Q: How does a nanobody grip a surface where strands, loops and helices mix greasy side chains with charged ones? That is the problem posed by this site on an RNA 2',3'-cyclic phosphodiesterase from Chloroflexota.

Target: MERIRSFIAIQLPPGVKAELAQLQGRLRPGTEAFVKWVEAEGIHLTLKFLGEVETGRIDGVVAAIAASVPGIGPFHLRLAGLGVFPSLARPRVVWVGVEGEVAKLLGLQRSLEVQLKPLGFPAEARAFTPHLTLGRVRERASAQEQRQLGEMVAATQFGTGSDFEVTSVSLMRSQLTPQGAIYSLISEIGL

Starting nanobody: EVQLVESGGGLVQPGGSLRLSCAASGYTDGINDMGWYRQAPGKGREFVAAISRGGSTYYADSVKGRFTISRDNSKNTVYLQMNSLRAEDTAVYYCAALVFGPNPGIYWGQGTQVTVSS

Folding the sequences together gives this model.
């Protein structure tokens, strides 16, 4: 049976993606050898990774997402906060956070966890940290390169980005290719 | 949200010492790394020192051996002991915290002025 790598995300308007691309441009000099910067068109806010999902189970996942959205309604976020995982000394991921109606975002994420758990998608142990991945440190990066990246990220001033409205939740497919990850929409559920 | 408040800055002679403090308040459960950055007039903000939640320390080459960072997790406070101060250490010193959770990012204090002049 075919399985597809899937995740649930909030997609971003083109203007927000353009703003993120500009920020990536500020971070890119001196880092391309050891950071893989994500294509701006593919940047999204992940709510939950599902991993490999049998195609026969996709309709059930869509129904669970649809059951998660009543009472949430559309809400507003804005880009805010530049950061790294797991630490500034040895970063592996560079990201931007969000602010705004974060309580609604957290409520949506918790509702998804409740609805997906019975389908075999348990909650992660770590608290949800909403973020937009900008780049990933390559496996072979040296400790010195990682430290330099962390110093640069911390020194980069990024205030508050543009406000945007969240109106839907998307079930997405991820396909790894030799040229990078390809994301495609499986289903979009309105808030 | 996390609020960071620095203290301990001031005017000091070359060769002197200062101790900076930074107290965090608000959503402190999400705080991971804490550290110090500085900005001299006409320059960008530069890294000085950082300390992880577990106590691992990191220093810029220009301050290594002269500055010591420490952390009191019970008070959510980070300290910077600055010894053998030089004119080039003159800057506004900013506390920073890497925060995870609902409102993630690198949070900054308002800064405290350190002036080293003969």
């Amino acid at each position: 049976m075919e399985r597809i790598r899937s995740f649930i995300a909030i997609q971003l308007p083109p203007g927000v993606k353009a703003e993120l691309a500009q920020l990536q441009g500020r971070l890119r000099p001196g880092t391309e050898a050891f950071v893989k910067w994500v294509e701006a068109e593919g940047i999204h806010l992940t709510l939950k990774f599902l991993g490999e999902v049998e195609t026969g189970r996709i309709d059930g996942v869509v129904a669970a997402i649809a059951a998660s959205v009543p009472g949430i309604g559309p809400f507003h976020l804005r880009l805010a906060g530049l950061g790294v995982f797991p630490s500034l000394a040895r970063p592996r991921v560079v990201w931007v956070g969000v602010e705004g109606e974060v309580a609604k975002l957290l409520g949506l994420q918790r509702s998804l966890e409740v609805q997906l758990k019975p389908l075999g998608f348990p909650a992660e142990a770590r608290a949800f940290t909403p973020h937009l991945t900008l780049g990933r440190v390559r496996e072979r990066a040296s400790a010195q390169e990682q430290r330099q990246l962390g110093e640069m990220v911390a020194a980069t001033q990024f205030g508050t980005g543009s406000d945007f409205e969240v109106t839907s939740v998307s079930l997405m497919r991820s396909q790894l290719t030799p040229q990078g990850a390809i994301y495609s929409l499986i289903s979009e559920i309105g808030l | 949200e996390v609020q960071l408040v620095e203290s301990g800055g001031g005017l000091v002679q070359p060769g002197g010492s200062l101790r900076l403090s930074c107290a965090a308040s608000g959503y402190t459960d999400g705080i991971n790394d804490m550290g110090w950055y500085r900005q001299a007039p006409g320059k960008g903000r530069e890294f000085v020192a950082a300390i992880s939640r577990g106590g691992s320390t990191y220093y810029a080459d220009s301050v290594k051996g002269r500055f010591t960072i420490s952390r009191d997790n019970s008070k959510n406070t980070v300290y910077l002991q600055m010894n053998s101060l030089r004119a080039e250490d003159t800057a506004v010193y900013y506390c920073a915290a890497l925060v995870f959770g609902p409102n993630p990012g690198i949070y900054w204090g308002q800064g405290t002025q350190v002036t080293v002049s003969s």

A: Burying polar groups costs them their water, so the binder must offer them new partners while covering the nonpolar parts. The structures and outcomes here are predictions from a structural model, plausible but unverified by measurement. Numbering runs sequentially along each chain, with no antibody scheme.

Q: The first trial makes N32->K in CDR1 and Y58->D in CDR2. N32 grazes target P86 and S87, while Y58 rests against target A89. What happens?

A: The design is more likely to bind, by the model, and both substitutions carry forward. D58 keeps the contact with A89 and forms a salt bridge with target R90, whereas K32 finds no steady partner. The charge pair is a plausible cause, though neither substitution is tested alone and contacts shift elsewhere, including a lost hydrogen bond from binder G101 to target T129.

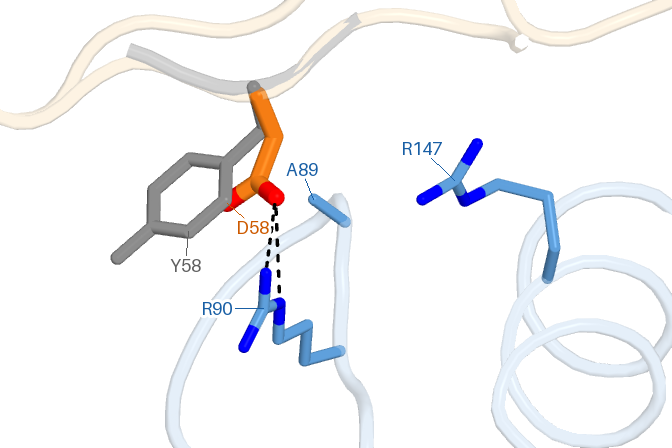
Y58->D near target A89, R90 and R147, with the old binder overlaid on the new pose, the old side chain gray, the new one orange and target residues blue. Each close-up shows one of several predicted models, with close polar atoms joined by dashes; the discussion ignores those that don't recur across predictions.

Q: On that design, what about D58->E, replacing the aspartate that meets target A89 and R90?

A: The model makes binding far more likely, and this becomes the best design so far. E58 keeps both partners. Binder G101 regains its backbone hydrogen bond to target T129, binder P102 returns to target L106, and binder R45 meets target A154. The extra methylene may let the salt bridge form while the rest of the nanobody settles more comfortably.

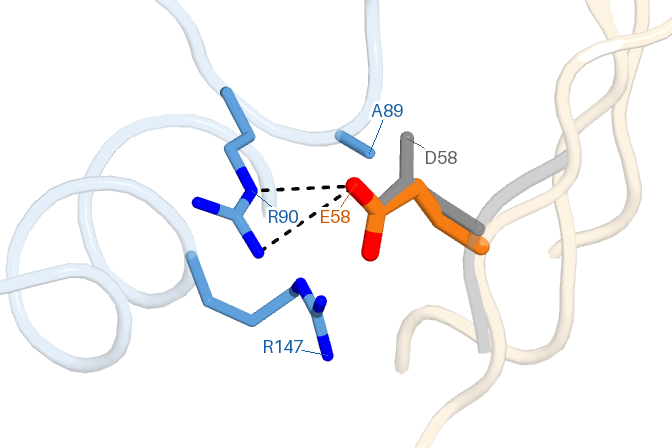
D58->E beside target A89, R90 and R147.

Q: Next come Y59->F in CDR2 and G101->N in CDR3. Y59 only brushes target R147, and G101 has that backbone bond to target T129.

A: This pair is far less likely to bind, by the model, and is dropped. F59 still brushes R147, but N101 loses the bond and only skims target T129 and P130. The neighboring binder prolines, P102 and P104, also lose contacts. Glycine may allow a turn that asparagine hinders, but either substitution could contribute.

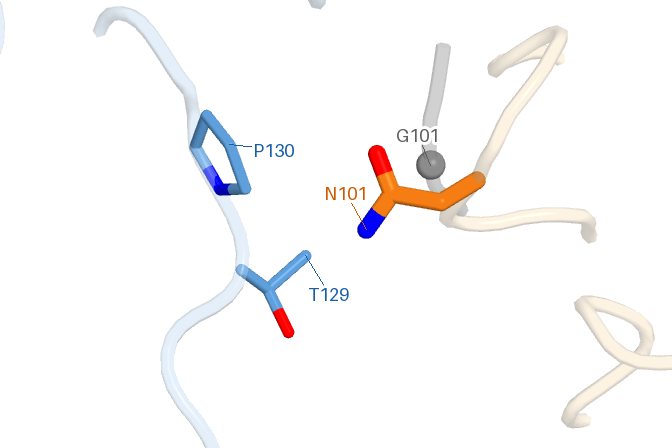
G101->N near target T129 and P130, with the old binder overlaid on the new pose.

Q: How about L98->F with P104->F, both in CDR3? L98 nestles against target V84, S87 and L88, and P104 against target W95, T129 and P130.

A: Predicted binding becomes much less likely. The model cannot place this variant reliably, so its contacts are unknown. The aromatic rings may be too bulky for spaces that leucine and proline already fill, though the two effects cannot be separated.

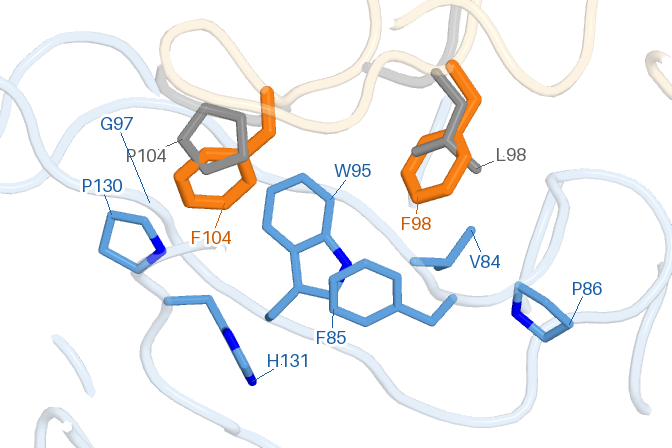
L98->F and P104->F, with target V84, F85, W95 and P130.

Q: And N103->H? This CDR3 asparagine sits at the fringe of target V98, E99 and V102.

A: By the model, it is about as likely to bind as the best design so far, which stays unchanged. H103 hydrogen bonds to E99 and binder P104 reaches target G97, but the loop gives up its contacts with target T129 and L106. The gains and losses seem to cancel.

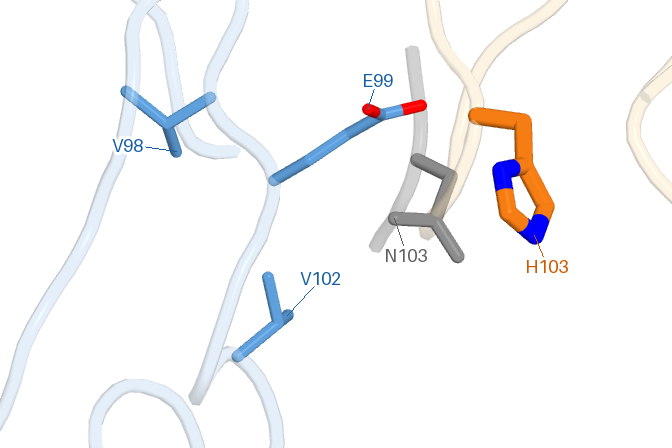
N103->H beside target V98, E99 and V102.

Q: What does P104->I do alone, where the proline lies against target W95, T129 and P130?

A: It makes binding far less likely in the model. I104 still touches W95 and T129, but not P130. Binder L98 also loses target V84, binder F100 loses W95, and binder G101 loses its hydrogen bond. Proline's ring restricts the backbone, so it probably shapes the loop in a way that another nonpolar residue cannot.

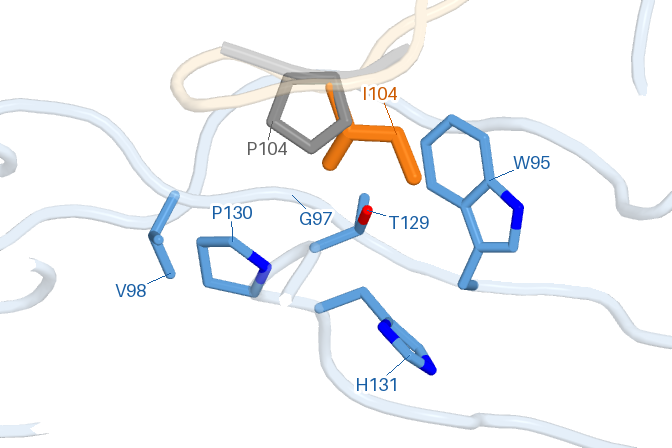
P104->I among target W95, T129 and P130.

Q: Suppose the substitution is G101->D, at the glycine whose backbone bonds to target T129.

A: The modelled chance of binding falls sharply, and the nanobody adopts a different pose. D101 now touches target L176 and hydrogen bonds to target Y183 and, through backbone, to target R5. These contacts belong to a less favored arrangement. As with asparagine, the original turn may have trouble accommodating a side chain.

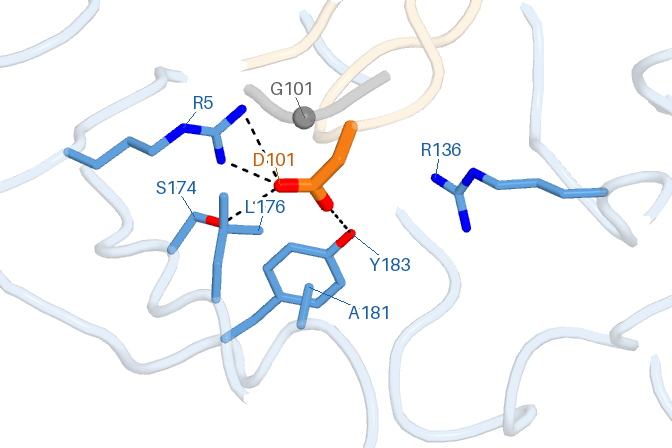
G101->D near target R5, L176 and Y183, with the old binder overlaid on the new pose.

Q: Another trial combines N103->G and P104->T. N103 has only glancing contact with target V98, E99 and V102, while P104 sits on target W95, T129 and P130.

A: The variant is much less likely to bind, according to the model, and no dependable pose emerges. Adding glycine while removing proline could leave the loop too flexible. That fits the isoleucine result at 104, although G103 may share the blame.

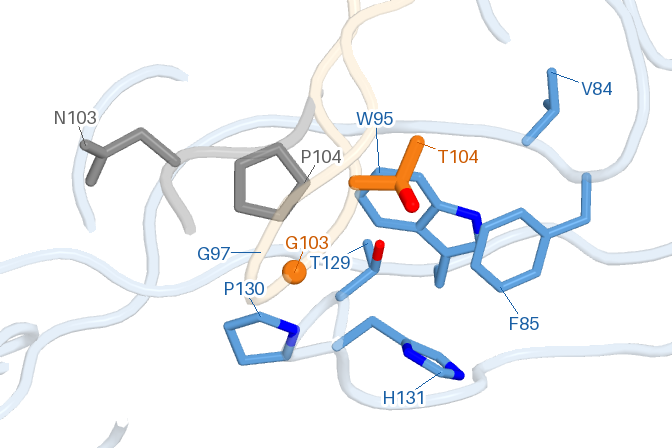
N103->G and P104->T near target W95, T129 and P130, with the variant overlaid on the earlier design's pose.

Q: What of Y59->L, given the tyrosine's faint contact with target R147?

A: The model rates it less likely to bind. L59 is just as peripheral, yet CDR3 loses its contacts with target T129 and L106, while binder N103 bonds to target E99. The contacts at 59 do not explain this. Tyrosine may support the nanobody's own structure, which would also mean that the earlier F59 need not be harmless.

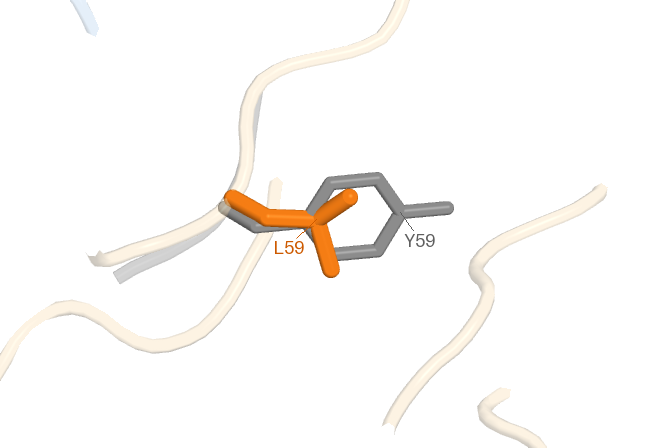
Y59->L, with no target residue close enough to be drawn.

Q: Now I106->Q in CDR3. The isoleucine lies against target G83 and L88, and its backbone hydrogen bonds to that of target L82.

A: Binding is less likely, by the model. Q106 keeps G83 and L88 and gains a hydrogen bond to the backbone of target V84, but the pairing with L82 disappears, as does binder F100's contact with target W95. Isoleucine favors an extended backbone and suits a greasy neighbor like L88, so the new polar bond is probably a poor trade.

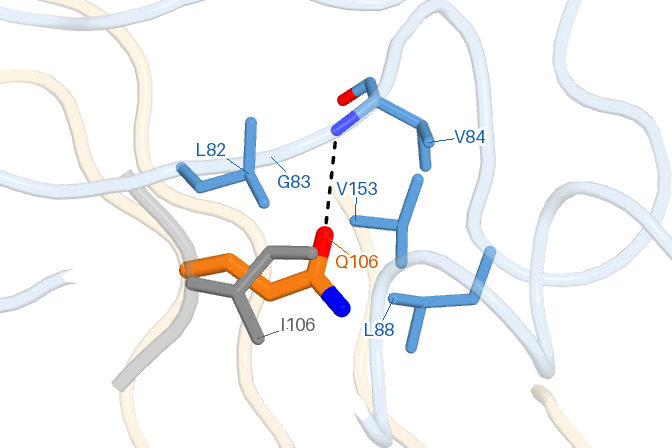
I106->Q beside target L82, G83, V84 and L88.

Q: What about L98->I, swapping the leucine against target V84, S87 and L88 for its isomer?

A: That design is far less likely to bind, by the model, which finds no trustworthy placement for it. Isoleucine is the same size but branches nearer the backbone, suggesting that this spot selects for shape as well as greasiness.

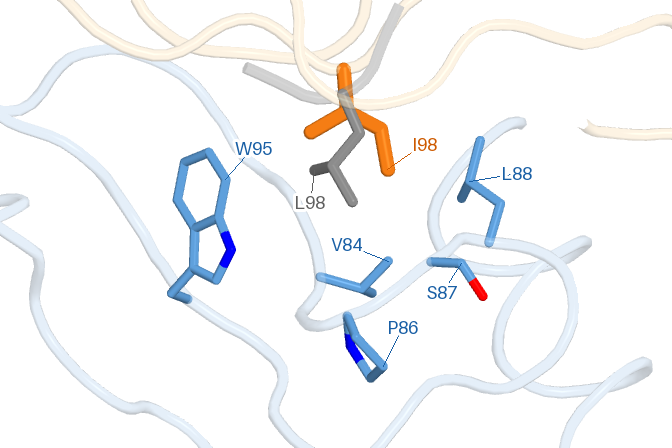
L98->I near target V84, S87, L88 and W95.

Q: And A96->Q, at the base of CDR3, where alanine scarcely reaches target L88?

A: The predicted likelihood of binding drops steeply, and the pose becomes uncertain. A light contact need not mean spare room: a long polar side chain could crowd L88 or the binder's own loop.

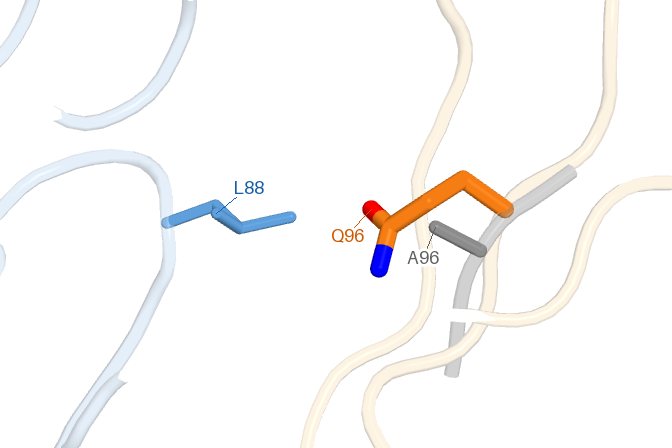
A96->Q beside target L88.

Q: Take D33->I in CDR1 with G105->H in CDR3. D33 touches target S87 and L88 and hydrogen bonds to the L88 backbone. G105 skims target L82, G83 and W95.

A: Together they leave the design far less likely to bind in the model, with no convincing pose. Isoleucine's side chain cannot make aspartate's hydrogen bond, which offers one explanation, but the histidine's share is unknown.

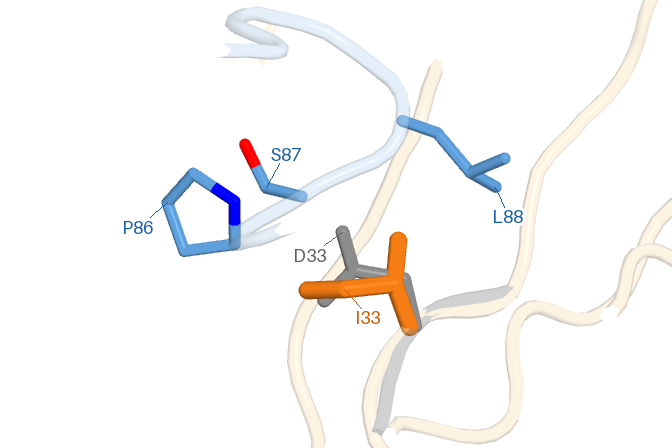
D33->I near target P86, S87 and L88, with the variant overlaid on the earlier design's pose.

Q: How does L98->V fare, at the leucine seated on target V84, S87 and L88?

A: It is much less likely to bind, by the model, and its position on the target is unresolved. Valine branches early like isoleucine and is shorter too, so it probably cannot fill the space as leucine does.

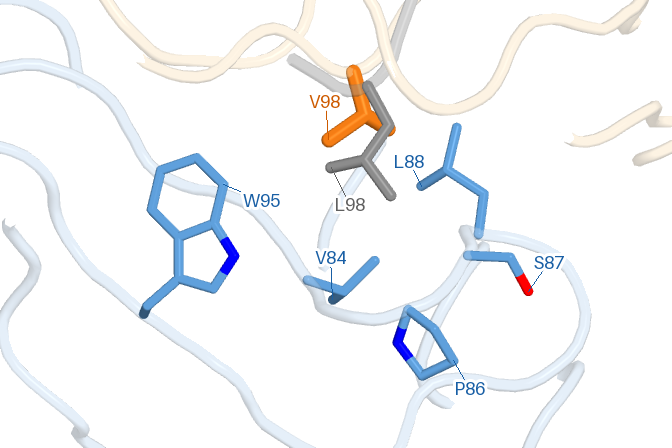
L98->V near target V84, S87, L88 and W95.

Q: What follows from I106->P, where isoleucine touches target G83 and L88 and pairs with the backbone of target L82?

A: The model finds binding far less likely and settles on no clear pose. Proline lacks an amide hydrogen and bends the chain, so it is poorly suited to pairing along a strand. Both this and the glutamine result suggest that the pairing matters.

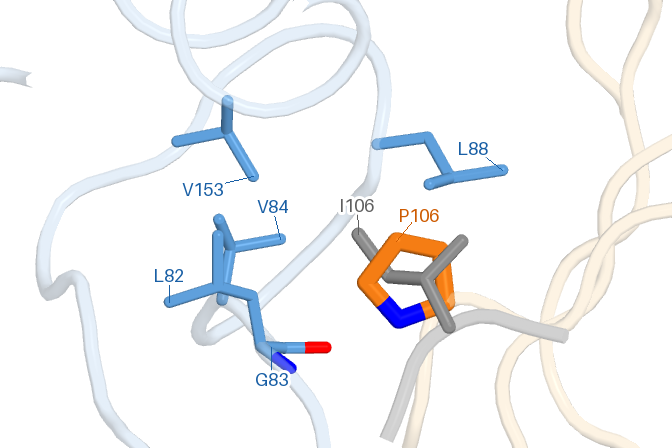
I106->P near target L82, G83 and L88, with the variant overlaid on the earlier design's pose.

Q: Consider D33->N with L98->G. Both original residues touch target S87 and L88, with D33 bonding to the L88 backbone and L98 also reaching target V84.

A: Binding is far less likely here, by the model, and no reliable complex appears. Glycine removes the leucine side chain entirely, which could suffice given the other results at 98. Whether asparagine alone is tolerated at 33 remains open.

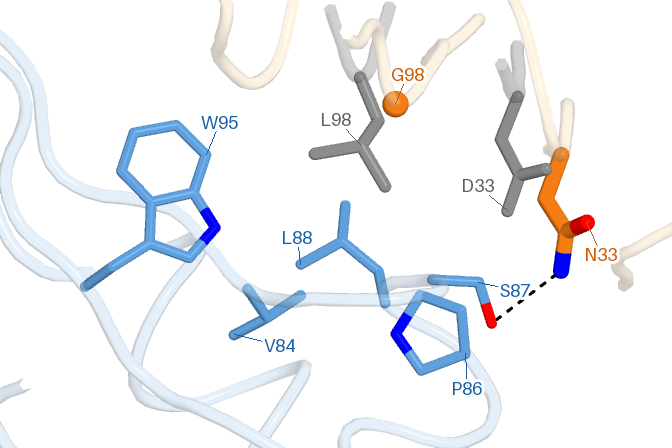
D33->N and L98->G, with target V84, S87 and L88.

Q: And G105->R, at the glycine that lightly touches target L82, G83 and W95?

A: This design is more likely to bind, by the model, and the substitution is kept. R105 lies against target A80 and G81 without forming a salt bridge. Its long side chain probably helps by covering more of the strand. The position can evidently take bulk, so the earlier histidine cannot be faulted on size alone.

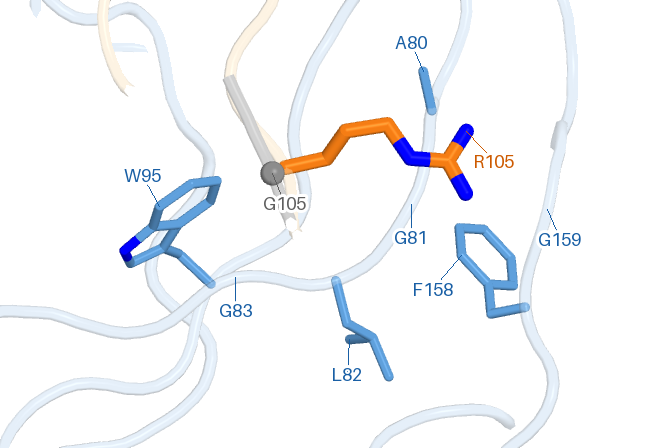
G105->R beside target A80, G81, L82 and G83.

Q: Which design comes out best overall?

A: The one carrying N32->K, Y58->E and G105->R. The model is confident of its interface and makes it far more likely to bind than the starting nanobody.

Final nanobody: EVQLVESGGGLVQPGGSLRLSCAASGYTDGIKDMGWYRQAPGKGREFVAAISRGGSTEYADSVKGRFTISRDNSKNTVYLQMNSLRAEDTAVYYCAALVFGPNPRIYWGQGTQVTVSS

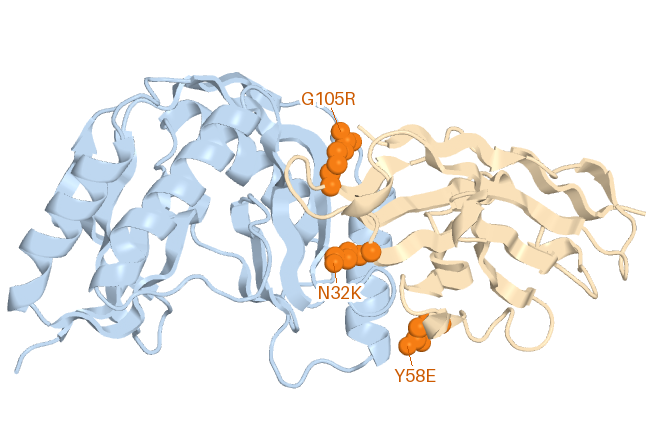
The whole final complex, with the target pale blue, the binder pale orange and the side chains that differ from the start as orange spheres.

Q: So what does this target want from a binder?

A: The predictions favor a precisely shaped CDR3: leucine at 98 against target V84, S87 and L88, glycine at 101 by target T129, proline at 104 against target W95, and isoleucine at 106 pairing with the backbone of target L82. Arginine at 105 extends the contact to target A80 and G81. In CDR2 they favor glutamate at 58, which in the final model forms salt bridges with both target R90 and R147.

Binder D33 bonds to the backbone of target L88, though it is never changed alone. Other contacts are untested: binder F100 covers target F85 and W95, and framework Y37, R45, F47 and W108 meet the target helix bearing E151 and A154.

The predictions argue against early branching at binder position 98, adding a side chain at 101, giving up proline at 104, disturbing the backbone pairing at 106, or putting glutamine at 96 or leucine at 59. A new hydrogen bond offers no predicted gain when it costs the loop its existing fit.